The target is an acetyltransferase from Micrococcales.

Target sequence: MEFPSQISIGNNVFLNRGTLLTARAPISVGDDCLIGPYSIVNSGDHSFDTLDTPIRKQKHKFSAISIGRDVWIGAHVTILRGVTIGDGAVIAAGSVVRDDVSPKTVVAGVPARPVKLRGE

Starting minibinder sequence: SELLRAVVQTNYDAIQQQLAEAKASGSKFEKRGTIMDVNKLLEVFPNDMSDEMRGKLEALIAEARQ

Predicted complex (target, then binder):
Amino acid sequence: MEFPSQISIGNNVFLNRGTLLTARAPISVGDDCLIGPYSIVNSGDHSFDTLDTPIRKQKHKFSAISIGRDVWIGAHVTILRGVTIGDGAVIAAGSVVRDDVSPKTVVAGVPARPVKLRGE
Amino acid sequence: SELLRAVVQTNYDAIQQQLAEAKASGSKFEKRGTIMDVNKLLEVFPNDMSDEMRGKLEALIAEARQ
């Protein structure tokens, strides 16, 4: 873990095999979260905003990730920089989360889209 | 809905693989994680799976407890 002071993990959080939190900007995980195996939380990426410069030479973009309380993240999920995941949200296995997820919302897919609300 | 059943199937497939890996490593921690994931799948999608799929999920719990 390269920047440990930038990762905050609440109480009663279960991180399955192979989970990776790559904190180039702050990553917070609220209480009672369950994160499935091989899921990645990455608060930074390479820039690709210009066509005249190779991606490796473009500067990195960093943006904090906030995961609320009682969130279930399935297996093989990718959470991209700048995403806020609301309390009680569910990220289905195999999803790539590019956009914020509202509380108690179940999202799925690449890119992840709402598919239902919890309790419905 | 067909979409929600596909989501359930994808999560089941991932959990089944998770259990296979937990058994291969002999890890009680990973078996517990498997049980927690199955319980979440049952909780979140109570009306979005067949009786057959529910039985498969319950069987995974029983297997993980062995």
């Amino acid at each position: 873990m390269e920047f440990p002071s930038q990762i905050s993990i609440g109480n009663n959080v279960f991180l399955n095999r192979g989970t990776l939190l790559t904190a180039r900007a702050p990553i917070s995980v609220g209480d009672d979260c369950l994160i499935g195996p091989y899921s990645i939380v990455n608060s930074g990426d390479h820039s690709f905003d210009t066509l005249d410069t190779p991606i490796r030479k473009q500067k990195h973009k960093f943006s904090a990730i906030s995961i609320g309380r009682d969130v279930w993240i399935g297996a093989h999920v990718t959470i991209l920089r700048g995403v806020t995941i609301g309390d009680g949200a569910v990220i289905a296995a195999g999803s790539v989360v590019r956009d914020d997820v509202s509380p108690k919302t179940v999202v799925a897919g690449v890119p992840a889209r709402p598919v239902k609300l919890r309790g419905e | 809905s067909e979409l929600l059943r596909a989501v359930v199937q994808t999560n089941y497939d991932a959990i089944q693989q998770q259990l296979a890996e937990a058994k291969a490593s002999g890890s009680k921690f990973e078996k517990r994680g498997t049980i927690m994931d199955v319980n979440k799948l049952l909780e979140v999608f109570p009306n979005d799976m067949s009786d057959e799929m529910r039985g498969k999920l319950e069987a995974l719990i029983a297997e993980a407890r062995q």

Every structure and binding outcome described here is computed, not measured.

What happens when Leu4Phe/Ser25Thr enters the starting design's first helix?

Result: Predicted binding is far weaker, and the candidate cannot be placed reliably on the target. Leu4 originally rests against the target's Val115 and Lys116, while Ser25 grazes its Arg17. A rigid ring may fit that strand poorly, but neither mutation is tested alone.

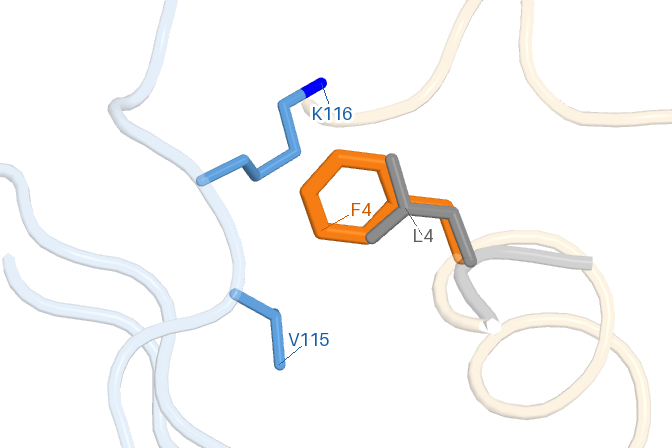
Leu4Phe, overlaid on the earlier pose near target Val115 and Lys116, with the old side chain gray, the new one orange and target residues blue. In every panel, a dashed line is a polar contact in that particular model; a bond that most other predictions lack is treated as absent in the text.

How does Ala14Asn/Gly33Ile/Asp37Met fare?

Result: There is a large predicted loss. Asn14 meets the target's Ala75, and Ile33 covers its Phe14 and Asn16. Met37 trades a hydrogen bond to target Trp72 for contact with Leu34 and Pro37. The binder's Asn11 also loses its hydrogen bond to the backbone of target Ala93, so added bulk may come at the expense of polar anchors.

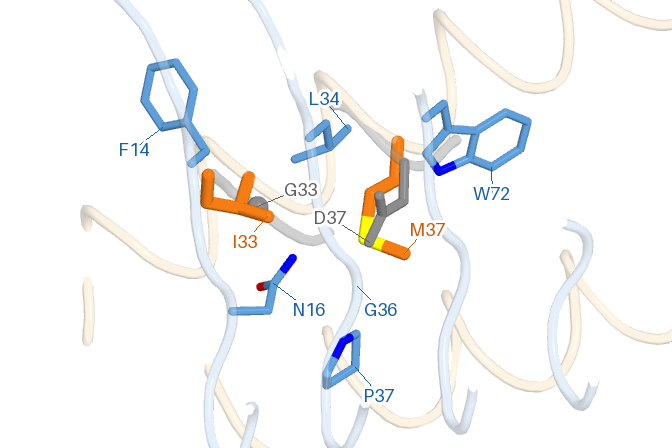
Asp37Met and Gly33Ile beside target Phe14, Asn16, Leu34, Pro37 and Trp72.

What does Leu3Trp/Glu21Met/Lys40Glu do?

Result: Predicted affinity is much lower, with no dependable docking position. In the baseline, Leu3 touches target Val115, Glu21 pairs with target Arg17 and hydrogen-bonds to Tyr38, and Lys40, in the second helix, pairs with target Asp70. The mutations remove those charge pairs, and Glu40 could repel Asp70.

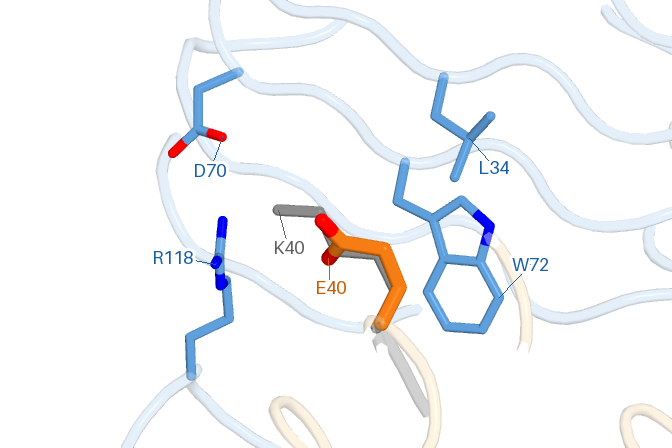
Lys40Glu among target Leu34, Asp70, Trp72 and Arg118.

What is the effect of Glu21Gln/Lys40Tyr?

Result: The pair is predicted to be strongly deleterious, and the complex is uncertain. Glutamine can still hydrogen-bond, and tyrosine could in principle lie against target Trp72 as Lys40 does. Neither is charged, which suggests that the salt bridge to target Arg17, the one to Asp70, or both matter.

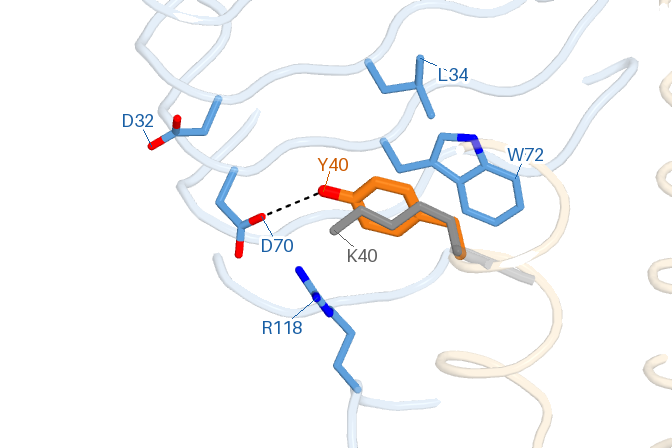
Lys40Tyr near target Asp32, Asp70, Trp72 and Arg118.

How does Leu3Met/Phe29Tyr/Glu30Gln compare with the baseline?

Result: The combination is predicted to be neutral and is not kept. Met3 preserves the contact with target Val115. Tyr29 stays on target Phe14 and adds a hydrogen bond to the Leu15 backbone, while Gln30 still touches target Arg17 but loses the salt bridge. These changes may offset each other, or each may matter little.

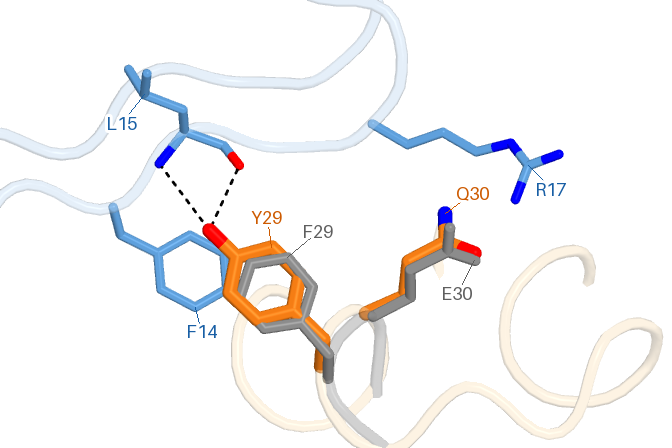
Phe29Tyr and Glu30Gln with target Phe14, Leu15 and Arg17.

What comes of Gly33Leu/Leu41Ala in the second helix?

Result: Predicted binding is stronger, and this candidate becomes the baseline. Leu33 lies against the target's Phe14 and Asn16, which glycine scarcely reached, and Ala41 still contacts its Trp72. Target Ala93 now rests against the binder's Thr10 instead of Asn11, though the Asn11 hydrogen bond survives. Leucine plausibly fills a gap and steadies the helix, but the two mutations share the credit.

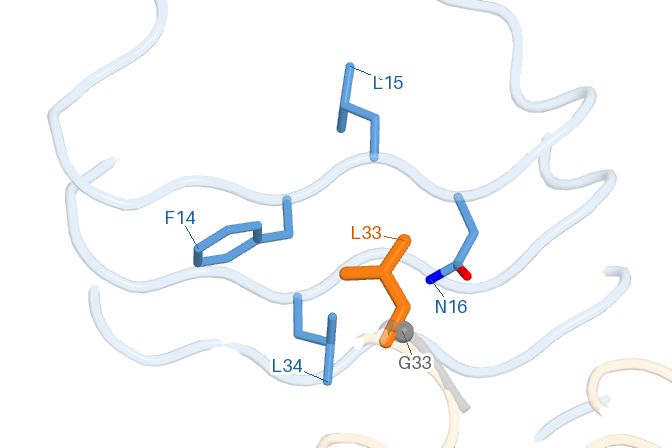
Gly33Leu beside target Phe14, Leu15, Asn16 and Leu34.

What does Met36Trp/Lys40Tyr change?

Result: Predicted affinity falls sharply, and no trustworthy arrangement emerges. Flexible Met36 fits against target Phe14 and Leu34, where tryptophan may be too large. Tyr40 again gives up the salt bridge to target Asp70.

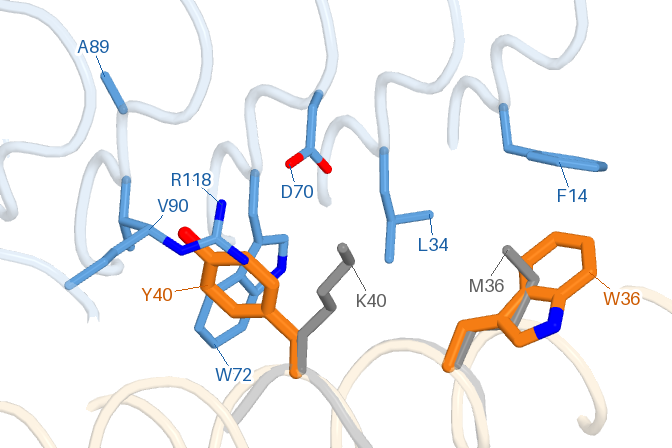
Lys40Tyr and Met36Trp, overlaid on the earlier pose near target Phe14, Leu34, Asp70 and Trp72.

How does the binder respond to Val7Ile/Asn47Lys?

Result: Predicted affinity is higher, and both mutations join the baseline. Ile7, in the first helix, keeps valine's contact with target Ala108 and also reaches Val115. Loop position 47 makes no lasting contact before or after. Better hydrophobic filling is the likelier explanation, although an indirect effect of lysine remains possible.

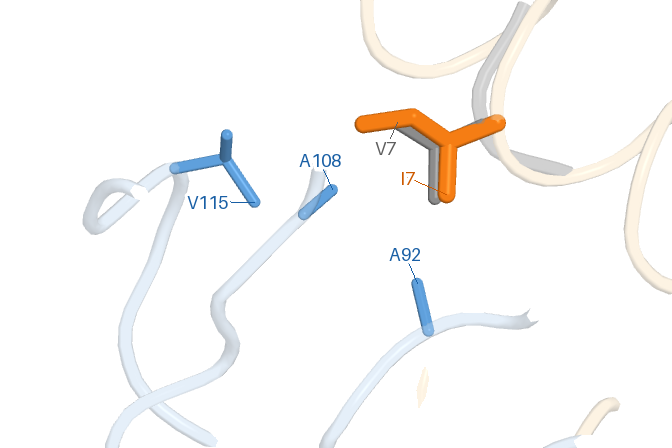
Val7Ile with target Ala92, Ala108 and Val115.

What happens with Leu3Trp/Ala14Ile/Leu33Tyr?

Result: A large predicted loss follows. Trp3 leans on target Val115, Ile14 meets Ala75, and Tyr33 reaches beyond leucine's contacts to hydrogen-bond with the backbone of target Ile35 and Gly36. However, the binder's Asn11 loses its bond to Ala93, and its Glu21 leaves Tyr38. The larger side chains may displace the first helix.

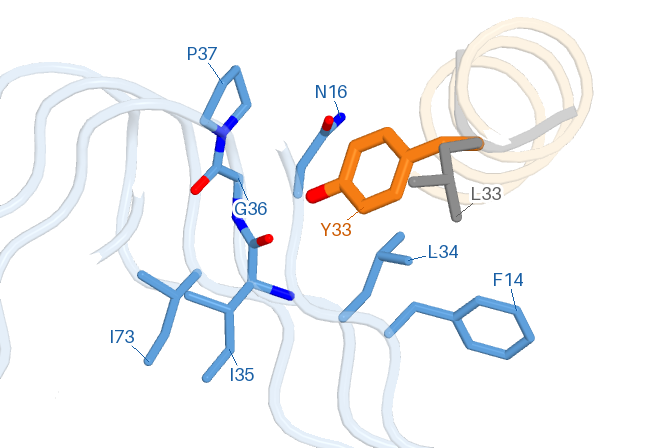
Leu33Tyr beside target Phe14, Asn16, Leu34, Ile35 and Gly36.

What is the outcome of Thr10Ser/Phe45Val?

Result: Predicted binding is much weaker, and the binder's placement is unresolved. Thr10 only brushes target Ala93, whereas Phe45, in the loop after the second helix, covers target Trp72 and Val106. Losing that ring is the more plausible cause, since valine has much less reach.

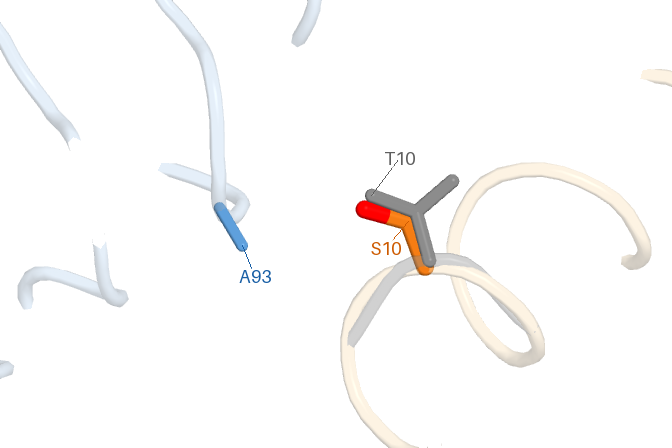
Thr10Ser, overlaid on the earlier pose beside target Ala93.

How does Asn11Tyr/Phe29Leu/Val44Tyr turn out?

Result: The set is predicted to be highly deleterious and yields no credible complex. In the baseline, Asn11 bonds to the backbone of target Ala93, Phe29 rests on target Phe14, and Val44 nestles against target Trp72 and Val90. Either tyrosine could crowd its site, and leucine removes an aromatic contact.

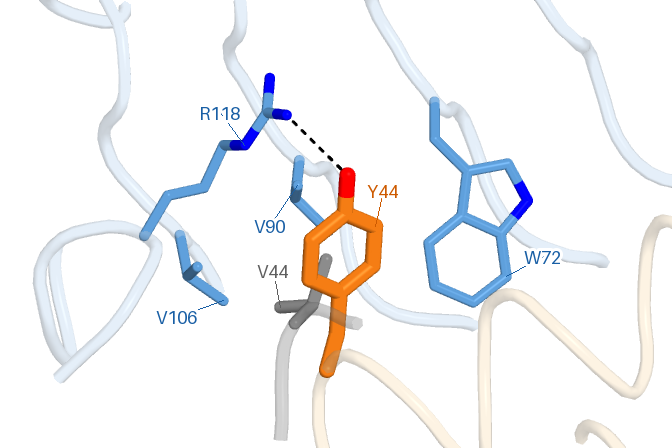
Val44Tyr among target Trp72, Val90, Val106 and Arg118.

What does Gln18Asp/Asp48Ile do to the design?

Result: Predicted affinity drops steeply, leaving the docking uncertain. Gln18, in the first helix, hydrogen-bonds to target Asn16 and touches Pro37, a span that aspartate may be too short to cover. In the loop, isoleucine cannot reproduce the salt bridge from Asp48 to target Lys116.

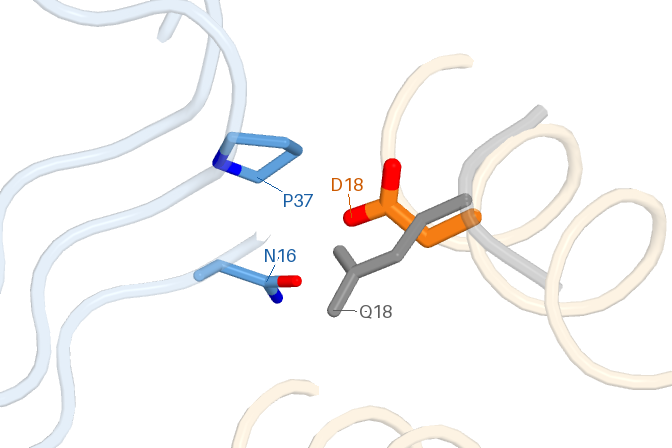
Gln18Asp near target Asn16 and Pro37.

What follows from Leu4Tyr/Gln18Ser?

Result: Predicted binding is far weaker. Tyr4 retains leucine's contacts and adds a hydrogen bond to the backbone of target Val115, but Ser18 hardly reaches target Asn16 or Pro37. The binder's Asp37 also loses target Asn16 and Leu34, and its Phe45 leaves Val106. The new bond apparently cannot make up for this wider loosening.

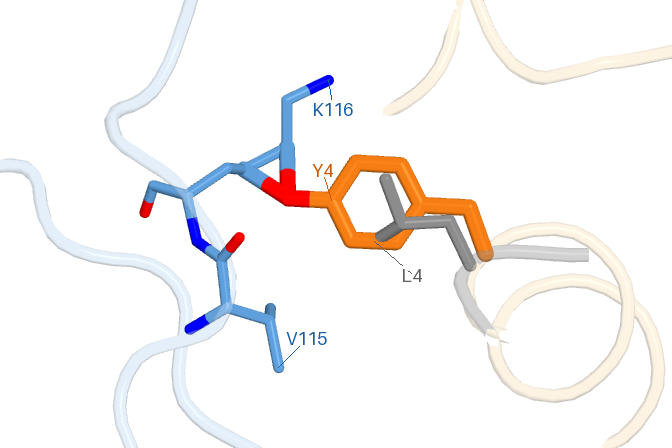
Leu4Tyr against target Val115 and Lys116.

How does Leu33Phe/Ala41Lys perform?

Result: The predicted loss is large, with no well-defined binding position. Phenylalanine may be too broad for the space Leu33 occupies by target Phe14 and Asn16. Lysine puts a long, charged chain where Ala41 meets target Trp72. Either could be responsible.

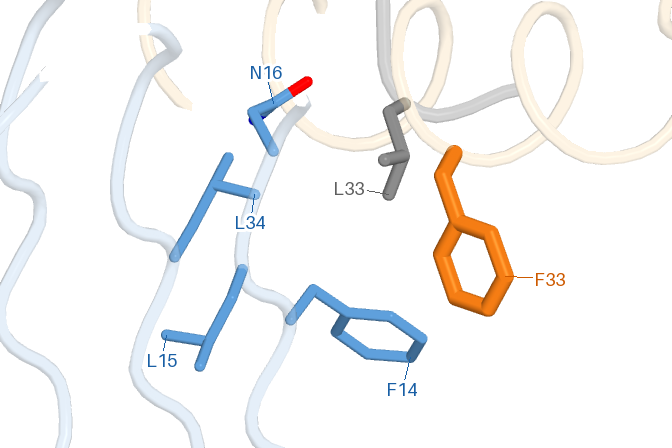
Leu33Phe, overlaid on the earlier pose near target Phe14, Leu15, Asn16 and Leu34.

What is the effect of Gln18Ile/Asp48Tyr?

Result: Predicted affinity is much lower. Ile18 touches target Pro37 and Tyr38 but cannot hydrogen-bond to Asn16, and Tyr48 lies along target Lys116 without a salt bridge. The binder's Ile7 also loses Val115, and its Asn11 loses the bond to Ala93. Nonpolar contact seems a poor substitute for these polar pairings.

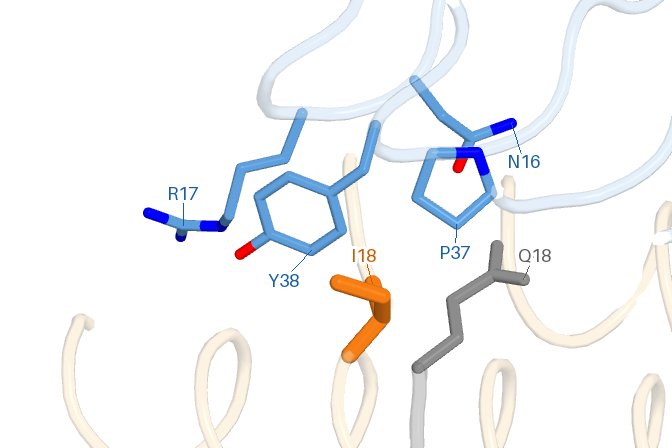
Gln18Ile with target Asn16, Arg17, Pro37 and Tyr38.

What happens with Glu21Ile/Glu30Leu?

Result: These mutations are predicted to be very deleterious, and the binder cannot be positioned with confidence. They remove Glu21's hydrogen bond to target Tyr38 and Glu30's salt bridge to target Arg17. Gln30 was tolerated in an earlier combination, so losing Glu21, or making this whole patch nonpolar, may matter more than that bridge.

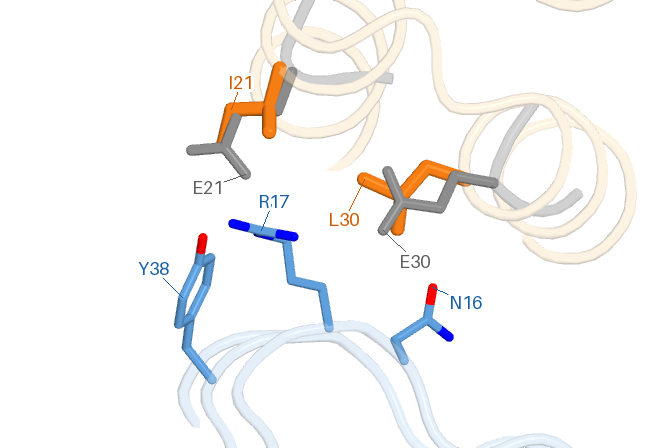
Glu21Ile and Glu30Leu near target Asn16, Arg17 and Tyr38.

What does Ala6Glu/Asn11Glu/Asp37Ser change?

Result: There is a predicted gain, and all three mutations enter the baseline. Glu11 keeps the hydrogen bond to the backbone of target Ala93 and now lies against both Ala93 and Trp72. Ser37 gives up aspartate's hydrogen bonds to target Asn16 and Trp72, and position 6 still has no stable contact. Glu11's longer reach may help, perhaps with serine making room, but no mutation is isolated.

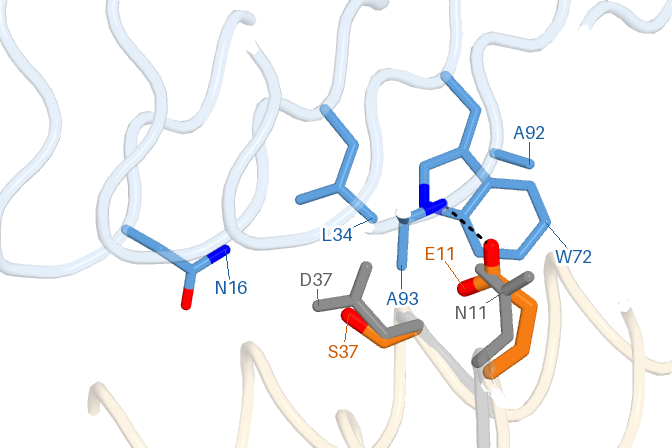
Asn11Glu and Asp37Ser among target Asn16, Leu34, Trp72, Ala92 and Ala93.

How does Gln18Arg/Lys40Glu fare?

Result: Predicted binding is far weaker, with no reliable complex. Arginine may be too long for Gln18's place by target Asn16 and Pro37. Glu40 could in principle pair with target Arg118, whose charge sits close to that of Lys40, but it forfeits the salt bridge to Asp70.

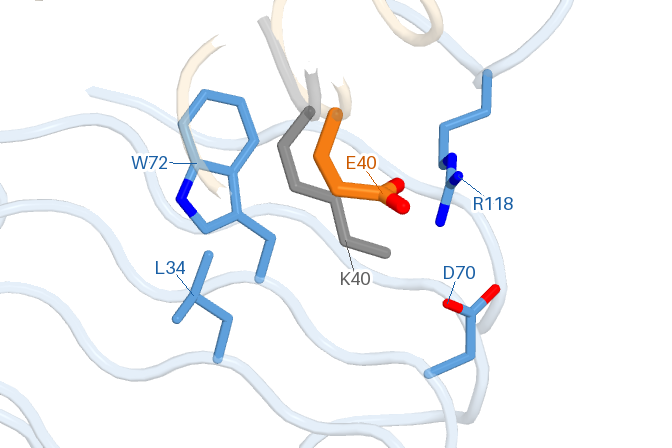
Lys40Glu, overlaid on the earlier pose near target Leu34, Asp70, Trp72 and Arg118.

The best design overall carries Ala6Glu/Val7Ile/Asn11Glu/Gly33Leu/Asp37Ser/Leu41Ala/Asn47Lys. Its predicted binding is far stronger than that of the starting design, and its interface is modelled with confidence.

Final sequence: SELLREIVQTEYDAIQQQLAEAKASGSKFEKRLTIMSVNKALEVFPKDMSDEMRGKLEALIAEARQ

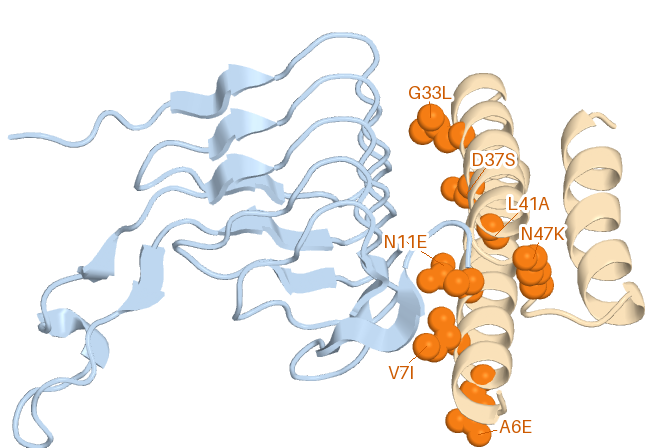
The final complex, with the target pale blue, the binder pale orange and side chains that differ from the start as orange spheres.

What does this target want from a binder?

The predictions favor closely fitted hydrophobic side chains. The binder's Leu3, Leu4 and Ile7 cover the target's strands around Ala108 and Val115. Its Phe29, Leu33 and Met36 surround target Phe14, while small Ala41, compact Val44 and aromatic Phe45 gather at target Trp72. Methionine at 3 and tyrosine at 29 appear tolerable.

They also favor specific polar partners: Glu11 for the target's Ala93 backbone, Gln18 for its Asn16, Glu21 and Glu30 for its Tyr38 and Arg17, Lys40 for its Asp70, Glu43 for its Arg118 and Asp48 for its Lys116. Every candidate that replaces binder Gln18, Glu21, Lys40 or Asp48 shows a large predicted loss, though always alongside other mutations.

The predictions argue against aromatic rings at binder positions 4, 11, 33 and 44, against tryptophan at 3 or 36, and against shrinking Phe45, with the same caveat. Added contact appears to help when it leaves the hydrogen bonds to target Ala93 and Tyr38, and the glutamine's bond to Asn16, in place.